A nanobody against the phosphatase YwlE

The starting design is a 125-residue nanobody that sits on a mostly helical face of YwlE, a low molecular weight protein-tyrosine-phosphatase from Eubacteriales. All structures and effects here are a structural model's predictions, plausible but untested.

Target: MRILFVCTGNTCRSCMAEAIFNNICYIKGINAFSAGISIVKNSVASENAVKVLKEDFNIDLNGRKAVQLTEKMLKDNDLILTMTKCIKEIILSAFPNLHNKVYTLNEYIGSEEDIIDPYGGDFIVYKNTILQLKDSIILLIEKLKEDKGIF

Starting design: EVQLVESGGGVVQPGGSLRLSCAASGFTISDYSMYWYRQAAGIERELIAYITSSGGTRYVDSVKGRFTISRDNSENTMYLQMNSLRAEDTGLYYCARPYDTFSSGRLTRDELFHWGQGTLVTVSS

This is the structural model for those sequences.
């Protein structure tokens, strides 16, 4: 099973979500990936995202290049989880037939909240974002376990 | 040291009610998302409810409308009010708090959380 996390630039939220999921998921055969709807060419994981992942998860994302979302990625992944409602709606406007596999992360786990964008914030803002992602990803893993092959 | 102590379990008839408590020590309960799990005989633990640090709550479908999670920050305690109990609600009930940091590599579920010892709920006809 392949899960795709999507944010705008793939340097903060979605790359952190990918890293956390692949680090803590105890369910065999599930892997996460991430992309951005509109990346900056040659951008990399933000300095604060790298720092907080190293501190909280001992994960080194330094130099991780942003990945541009493509139609092939949307088709190749079984579940598409966006960081915000806005991103979900952009994808579904372009690909309405994907409505059964595109959700916001928090909608999928039963919350109406978006993942807060840490852009322009200091390390504390990124720390709060990773705590939000950690909680949401734990709940995602529990939902995937409960659903047992709903893919 | 993080410690979680569940209490309030017991024997109850179908349709009855119980209130479970999870007393926390070694951390401030309102700083964390807190979770209730249950384990029936021969089955893995299953998530039933959680409360976020901001106070948001979620329930699995099987308990929604019957169970209510809450917390009292002055007592550093989380609660699970269980109403309209059914035989399938029988099991060992655990509270859980995520670890702050994790080792590298894929983890097991038990490695994601600090767990309490559990409190037994028996719903007998």
């Amino acid at each position: 099973m392949r899960i795709l996390f999507v944010c705008t630039g793939n340097t903060c939220r979605s790359c952190m979500a990918e890293a956390i999921f692949n680090n803590i998921c105890y369910i065999k055969g599930i892997n996460a990936f991430s992309a951005g709807i509109s990346i900056v060419k040659n951008s990399v994981a933000s300095e604060n995202a790298v720092k907080v992942l190293k501190e909280d998860f001992n994960i080194d994302l330094n130099g991780r290049k942003a990945v541009q979302l493509t139609e092939k990625m949307l088709k190749d992944n079984d579940l598409i989880l966006t960081m915000t409602k806005c991103i979900k709606e952009i994808i579904l406007s372009a690909f309405p037939n994907l409505h059964n596999k595109v959700y916001t992360l928090n909608e999928y786990i039963g919350s109406e909240e978006d993942i807060i964008d840490p852009y322009g914030g200091d390390f504390i803002v990124y720390k709060n974002t990773i705590l939000q992602l950690k909680d949401s990803i734990i709940l995602l893993i529990e939902k995937l376990k409960e659903d047992k092959g709903i893919f | 040291e993080v410690q979680l102590v569940e209490s309030g379990g017991g024997v109850v008839q179908p349709g009855g009610s119980l209130r479970l408590s999870c007393a926390a020590s070694g951390f401030t309960i309102s700083d964390y998302s807190m979770y209730w799990y249950r384990q029936a005989a021969g089955i893995e633990r299953e998530l039933i409810a959680y409360i976020t640090s901001s106070g948001g709550t979620r329930y699995v479908d099987s308990v929604k409308g019957r169970f209510t999670i809450s917390r009292d920050n002055s007592e550093n305690t989380m609660y699970l009010q269980m109403n309209s109990l059914r035989a399938e609600d029988t099991g060992l009930y655990y509270c859980a708090r995520p670890y702050d940091t994790f080792s590298s590599g894929r983890l097991t579920r038990d490695e994601l959380f600090h767990w309490g010892q559990g409190t037994l709920v028996t719903v007998s006809s």

Numbering runs sequentially along each chain. The binder's Tyr35 in CDR1 and Tyr50 in CDR2 rest on target Leu139, while Pro98 and Phe113 in CDR3 cover target Ile138. Also in CDR3, Phe102 lies against target Phe57 and Lys134, and Arg109 forms a salt bridge with target Glu142.

The first round tries Y50F/G105L, and predicted affinity decreases sharply. The binder loses the hydroxyl of the ring on target Leu139, and gains bulk at a CDR3 glycine whose backbone hydrogen-bonds to target Asn23. No reliable pose emerges, and either change could be responsible. The starting design remains the current lead.

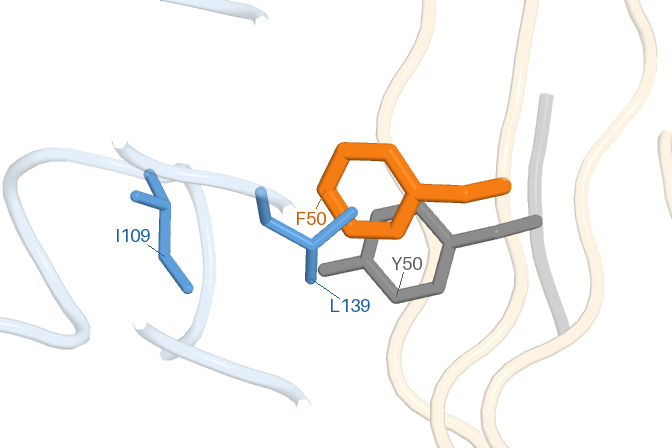
Y50F near target Ile109 and Leu139, with the old side chain gray, the new one orange and target residues blue. The close-ups each come from a single predicted structure, whose polar contacts are dashed; the description keeps to bonds found in a majority of the models.

D100Y, in CDR3, comes out far behind in the prediction. Binder Asp100 hydrogen-bonds through its backbone to target Lys134, and the variant cannot be placed with confidence. Tyrosine could in principle keep a backbone bond, so its bulk or missing charge is the likelier problem.

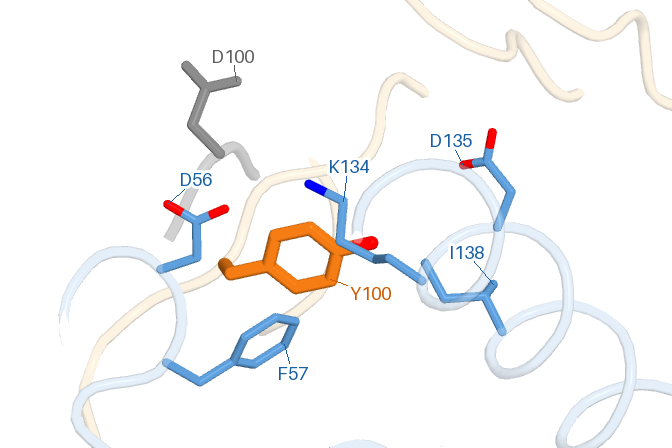
D100Y laid onto the earlier pose, with target Asp56, Phe57, Lys134, Asp135 and Ile138.

With S103Y/L107Y, both in CDR3, predicted affinity increases. The old residues only graze the target. Now Tyr103 hydrogen-bonds to the backbone of target Glu55 and lies on Asp56 and Phe57, while Tyr107 settles against target Asn23 and Ile24. The larger rings plausibly cover enough surface to outweigh binder Tyr37 leaving target Glu142. This becomes the current lead.

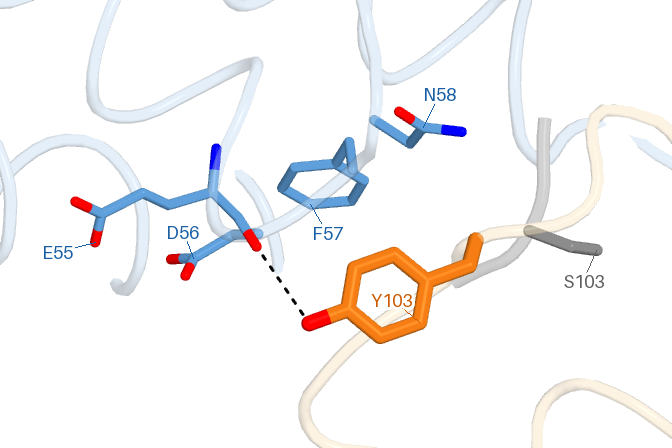
S103Y beside target Glu55, Asp56, Phe57 and Asn58.

Next comes F102L, a predicted loss. The binder's phenylalanine spans target Ile24, Phe57, Lys134 and Ile138. Leucine keeps the backbone bond to target Asp56 and adds one to Asn23, but no longer reaches Lys134 or Ile138. The site seems to need the breadth of the ring.

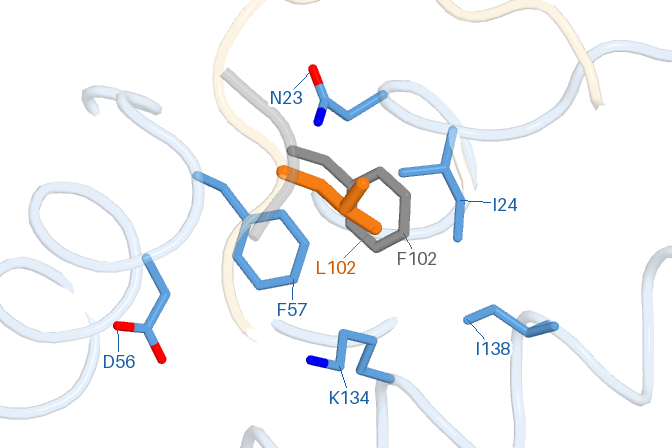
F102L among target Ile24, Asp56, Phe57, Lys134 and Ile138.

D100F is predicted to be severely damaging. In the current lead, Asp100 only brushes target Lys134, and the variant has no dependable pose, so contacts explain little. Both aromatics fare badly here, perhaps because a small acidic residue supports the loop's shape or suits the nearby lysine.

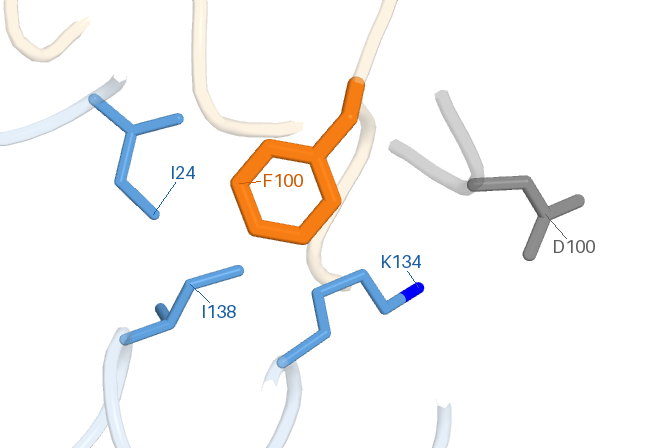
D100F laid onto the earlier pose, with target Ile24, Lys134 and Ile138.

For Y50L/Y103N, the predicted effect is strongly negative. Binder Leu50 still touches target Leu139, but lacks the hydrogen bond that the current lead's tyrosine makes to the backbone of target Ile109. Binder Asn103 gives up target Glu55 and Asp56. The pose shifts, and despite new contacts elsewhere, Phe102 leaves target Ile24 and Lys134. The shares of the two changes cannot be separated.

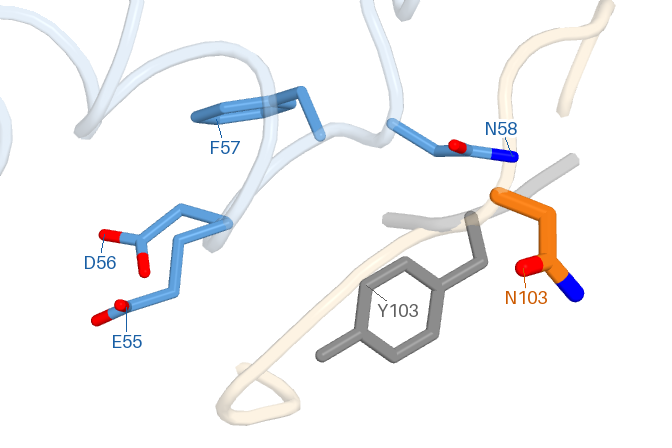
Y103N beside target Glu55, Asp56, Phe57 and Asn58.

I29L/Y103S leaves predicted affinity about level, and the current lead stays. Position 29, in CDR1, makes no lasting target contact either way. Ser103 loses the tyrosine's hydrogen bond and packing, and binder Tyr107 slips off target Asn23. Unless Leu29 compensates, Tyr103 matters less than its contacts suggest.

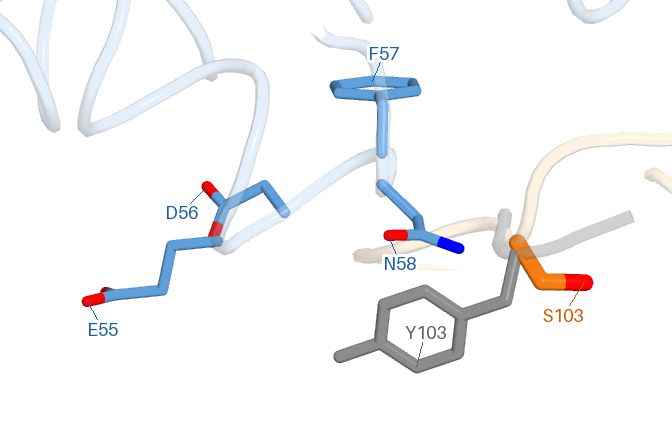
Y103S beside target Glu55, Asp56, Phe57 and Asn58.

The CDR3 pair P98M/F102I comes out behind in the prediction. Met98 touches target Lys134 where proline touched Ile138, and binder Ile102, like leucine before it, reaches neither. The nanobody shifts, gaining CDR2 hydrogen bonds to target Glu113 but losing the bond from its Tyr103 to target Glu55. This fits a preference for the ring at 102, though removing proline may also loosen the loop.

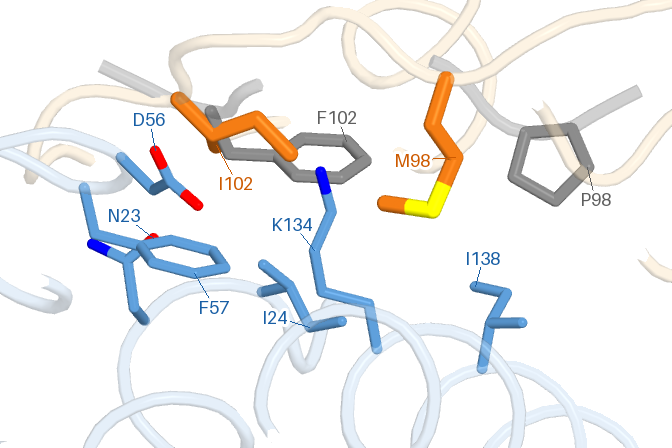
P98M/F102I with target Ile24, Asp56, Phe57, Lys134 and Ile138.

R109N brings a large predicted loss. The binder's arginine lies along target Tyr26 and Glu142, a natural setting for a long, positive side chain. Asparagine is short and neutral and probably cannot span them, although the variant gives no trustworthy pose to inspect.

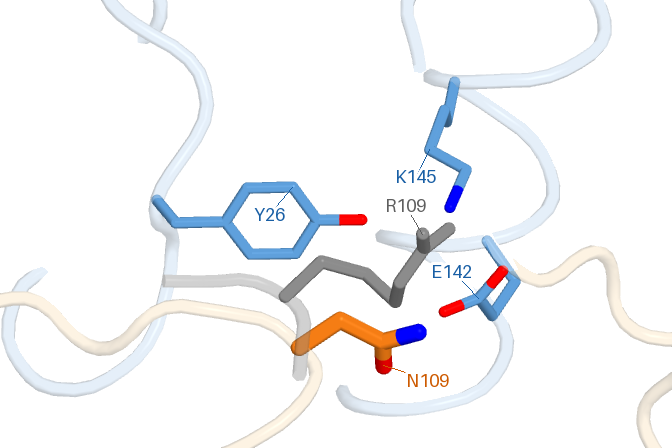
R109N near target Tyr26, Glu142 and Lys145.

With Y35K/Y50L, predicted affinity decreases steeply. In the current lead both tyrosines press on target Leu139, with Tyr35 hydrogen-bonding to its backbone and Tyr50 to that of target Ile109. The variant finds no convincing placement. Removing both rings and putting a charge beside a hydrophobic patch may be too much together.

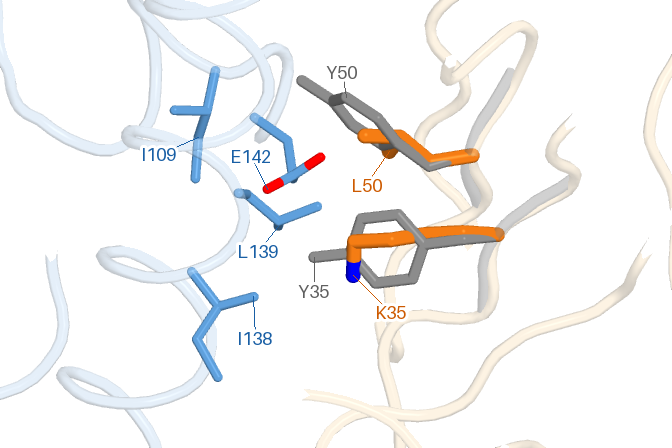
Y35K/Y50L laid onto the earlier pose, with target Ile109, Ile138, Leu139 and Glu142.

R58D, in CDR2, falls far behind in the prediction. Binder Arg58 sits near target Lys143, so reversing its charge might seem helpful. But target Glu146 and Asp147 are also nearby and could repel an aspartate. Without a reliable pose, that remains an inference.

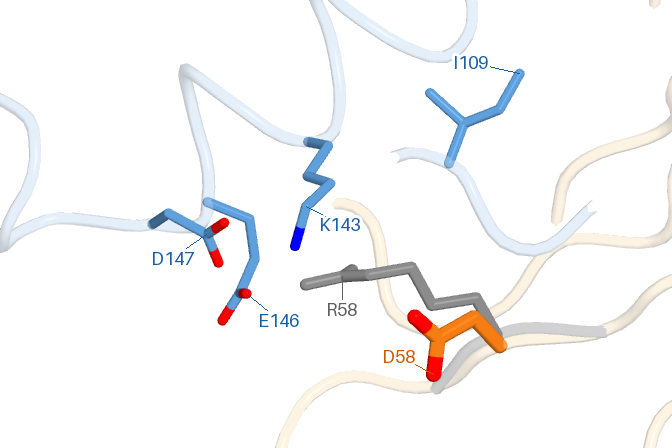
R58D laid onto the earlier pose, with target Ile109, Lys143, Glu146 and Asp147.

G105N/R106K, in CDR3, gives a predicted gain and is carried forward. Asn105 only skims target Asn23, as the glycine does by this stage, and Lys106 loses even the arginine's light touch there. The contacts do not explain the improvement.

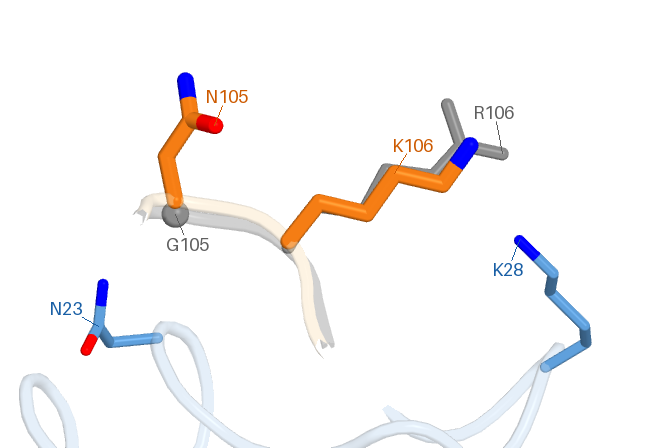
G105N/R106K near target Asn23 and Lys28.

Y35M is predicted to be advantageous and joins the current lead. Methionine stays on target Leu139 but gives up the tyrosine's hydrogen bond and its contact with target Glu142. Binder Arg58 also loses a bond to the backbone of target Tyr108. A flexible, nonpolar side chain may simply fit against the leucine better than a rigid ring.

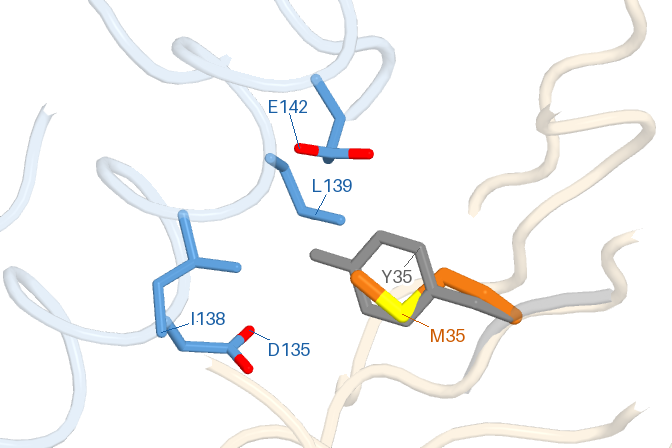
Y35M with target Asp135, Ile138, Leu139 and Glu142.

The predicted effect of M35Y/S54G is negative. Binder Tyr35 recovers its old contacts, while Gly54 in CDR2 loses the serine's hydrogen bond to target Ser111 and most of its contact with Glu113. Undoing the previous gain could account for the result, so the cost of the glycine is uncertain.

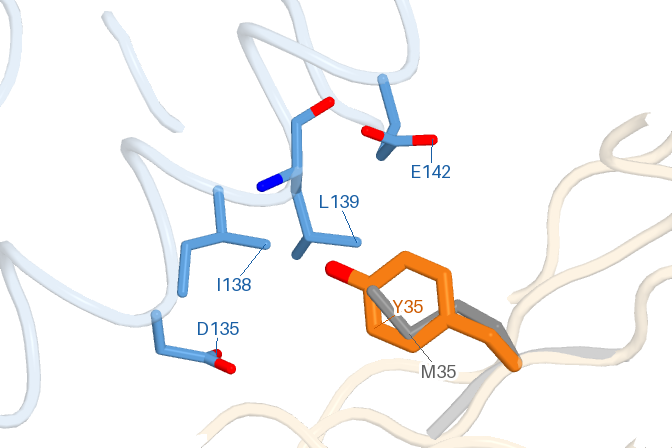
M35Y with target Asp135, Ile138, Leu139 and Glu142.

Y103N/F113S produces a heavy predicted loss. Asn103 again lets go of target Glu55 and Asp56, and Ser113 leaves target Ile138 and Glu142 without the phenylalanine's cover. New contacts with target Tyr26 and Ile24 do not compensate. The lost ring at 113 is a reasonable suspect, but both variants carrying Asn103 fare badly, so it may contribute too.

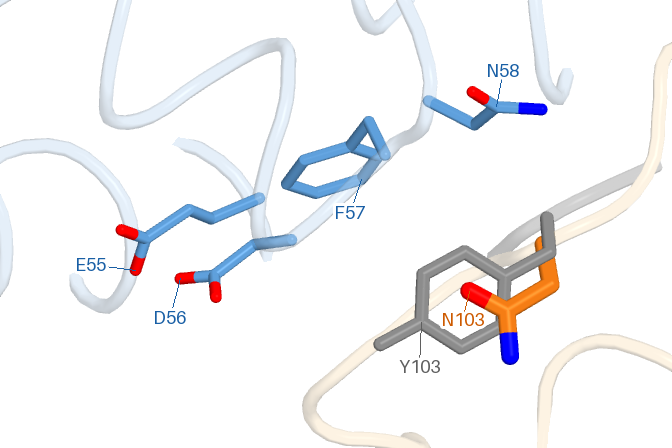
Y103N near target Glu55, Asp56, Phe57 and Asn58.

The best design overall carries Y35M/S103Y/G105N/R106K/L107Y and comes out far ahead of the start in the prediction, with a confidently modelled interface.

Final design: EVQLVESGGGVVQPGGSLRLSCAASGFTISDYSMMWYRQAAGIERELIAYITSSGGTRYVDSVKGRFTISRDNSENTMYLQMNSLRAEDTGLYYCARPYDTFYSNKYTRDELFHWGQGTLVTVSS

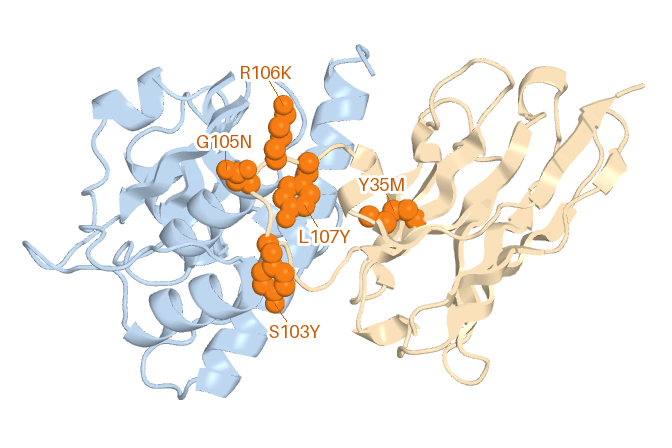
The whole final complex, target pale blue and binder pale orange, with side chains that differ from the start as orange spheres.

Against this target, the predictions favor hydrophobic cover for Ile138 and Leu139, supplied by the binder's Met35, Tyr50, Pro98 and Phe113, with methionine preferred to tyrosine at 35. They favor an aromatic ring at binder position 102, bridging from target Ile24 and Phe57 to Lys134 and Ile138. The binder's tyrosines at 103 and 107 help as a pair, though the one at 103 may be dispensable, and Asn105 with Lys106 helps for reasons the contacts leave open.

Around that core, the predictions favor keeping the binder's charges: Asp100, which ends in a salt bridge with target Lys134, Arg58, which ends in one with target Asp147, and Arg109 along target Tyr26 and Glu142. They argue against aromatics at 100, smaller aliphatic residues at 102, a short neutral residue at 109, and reversing the charge at 58 on the evidence of one like-charged neighbor.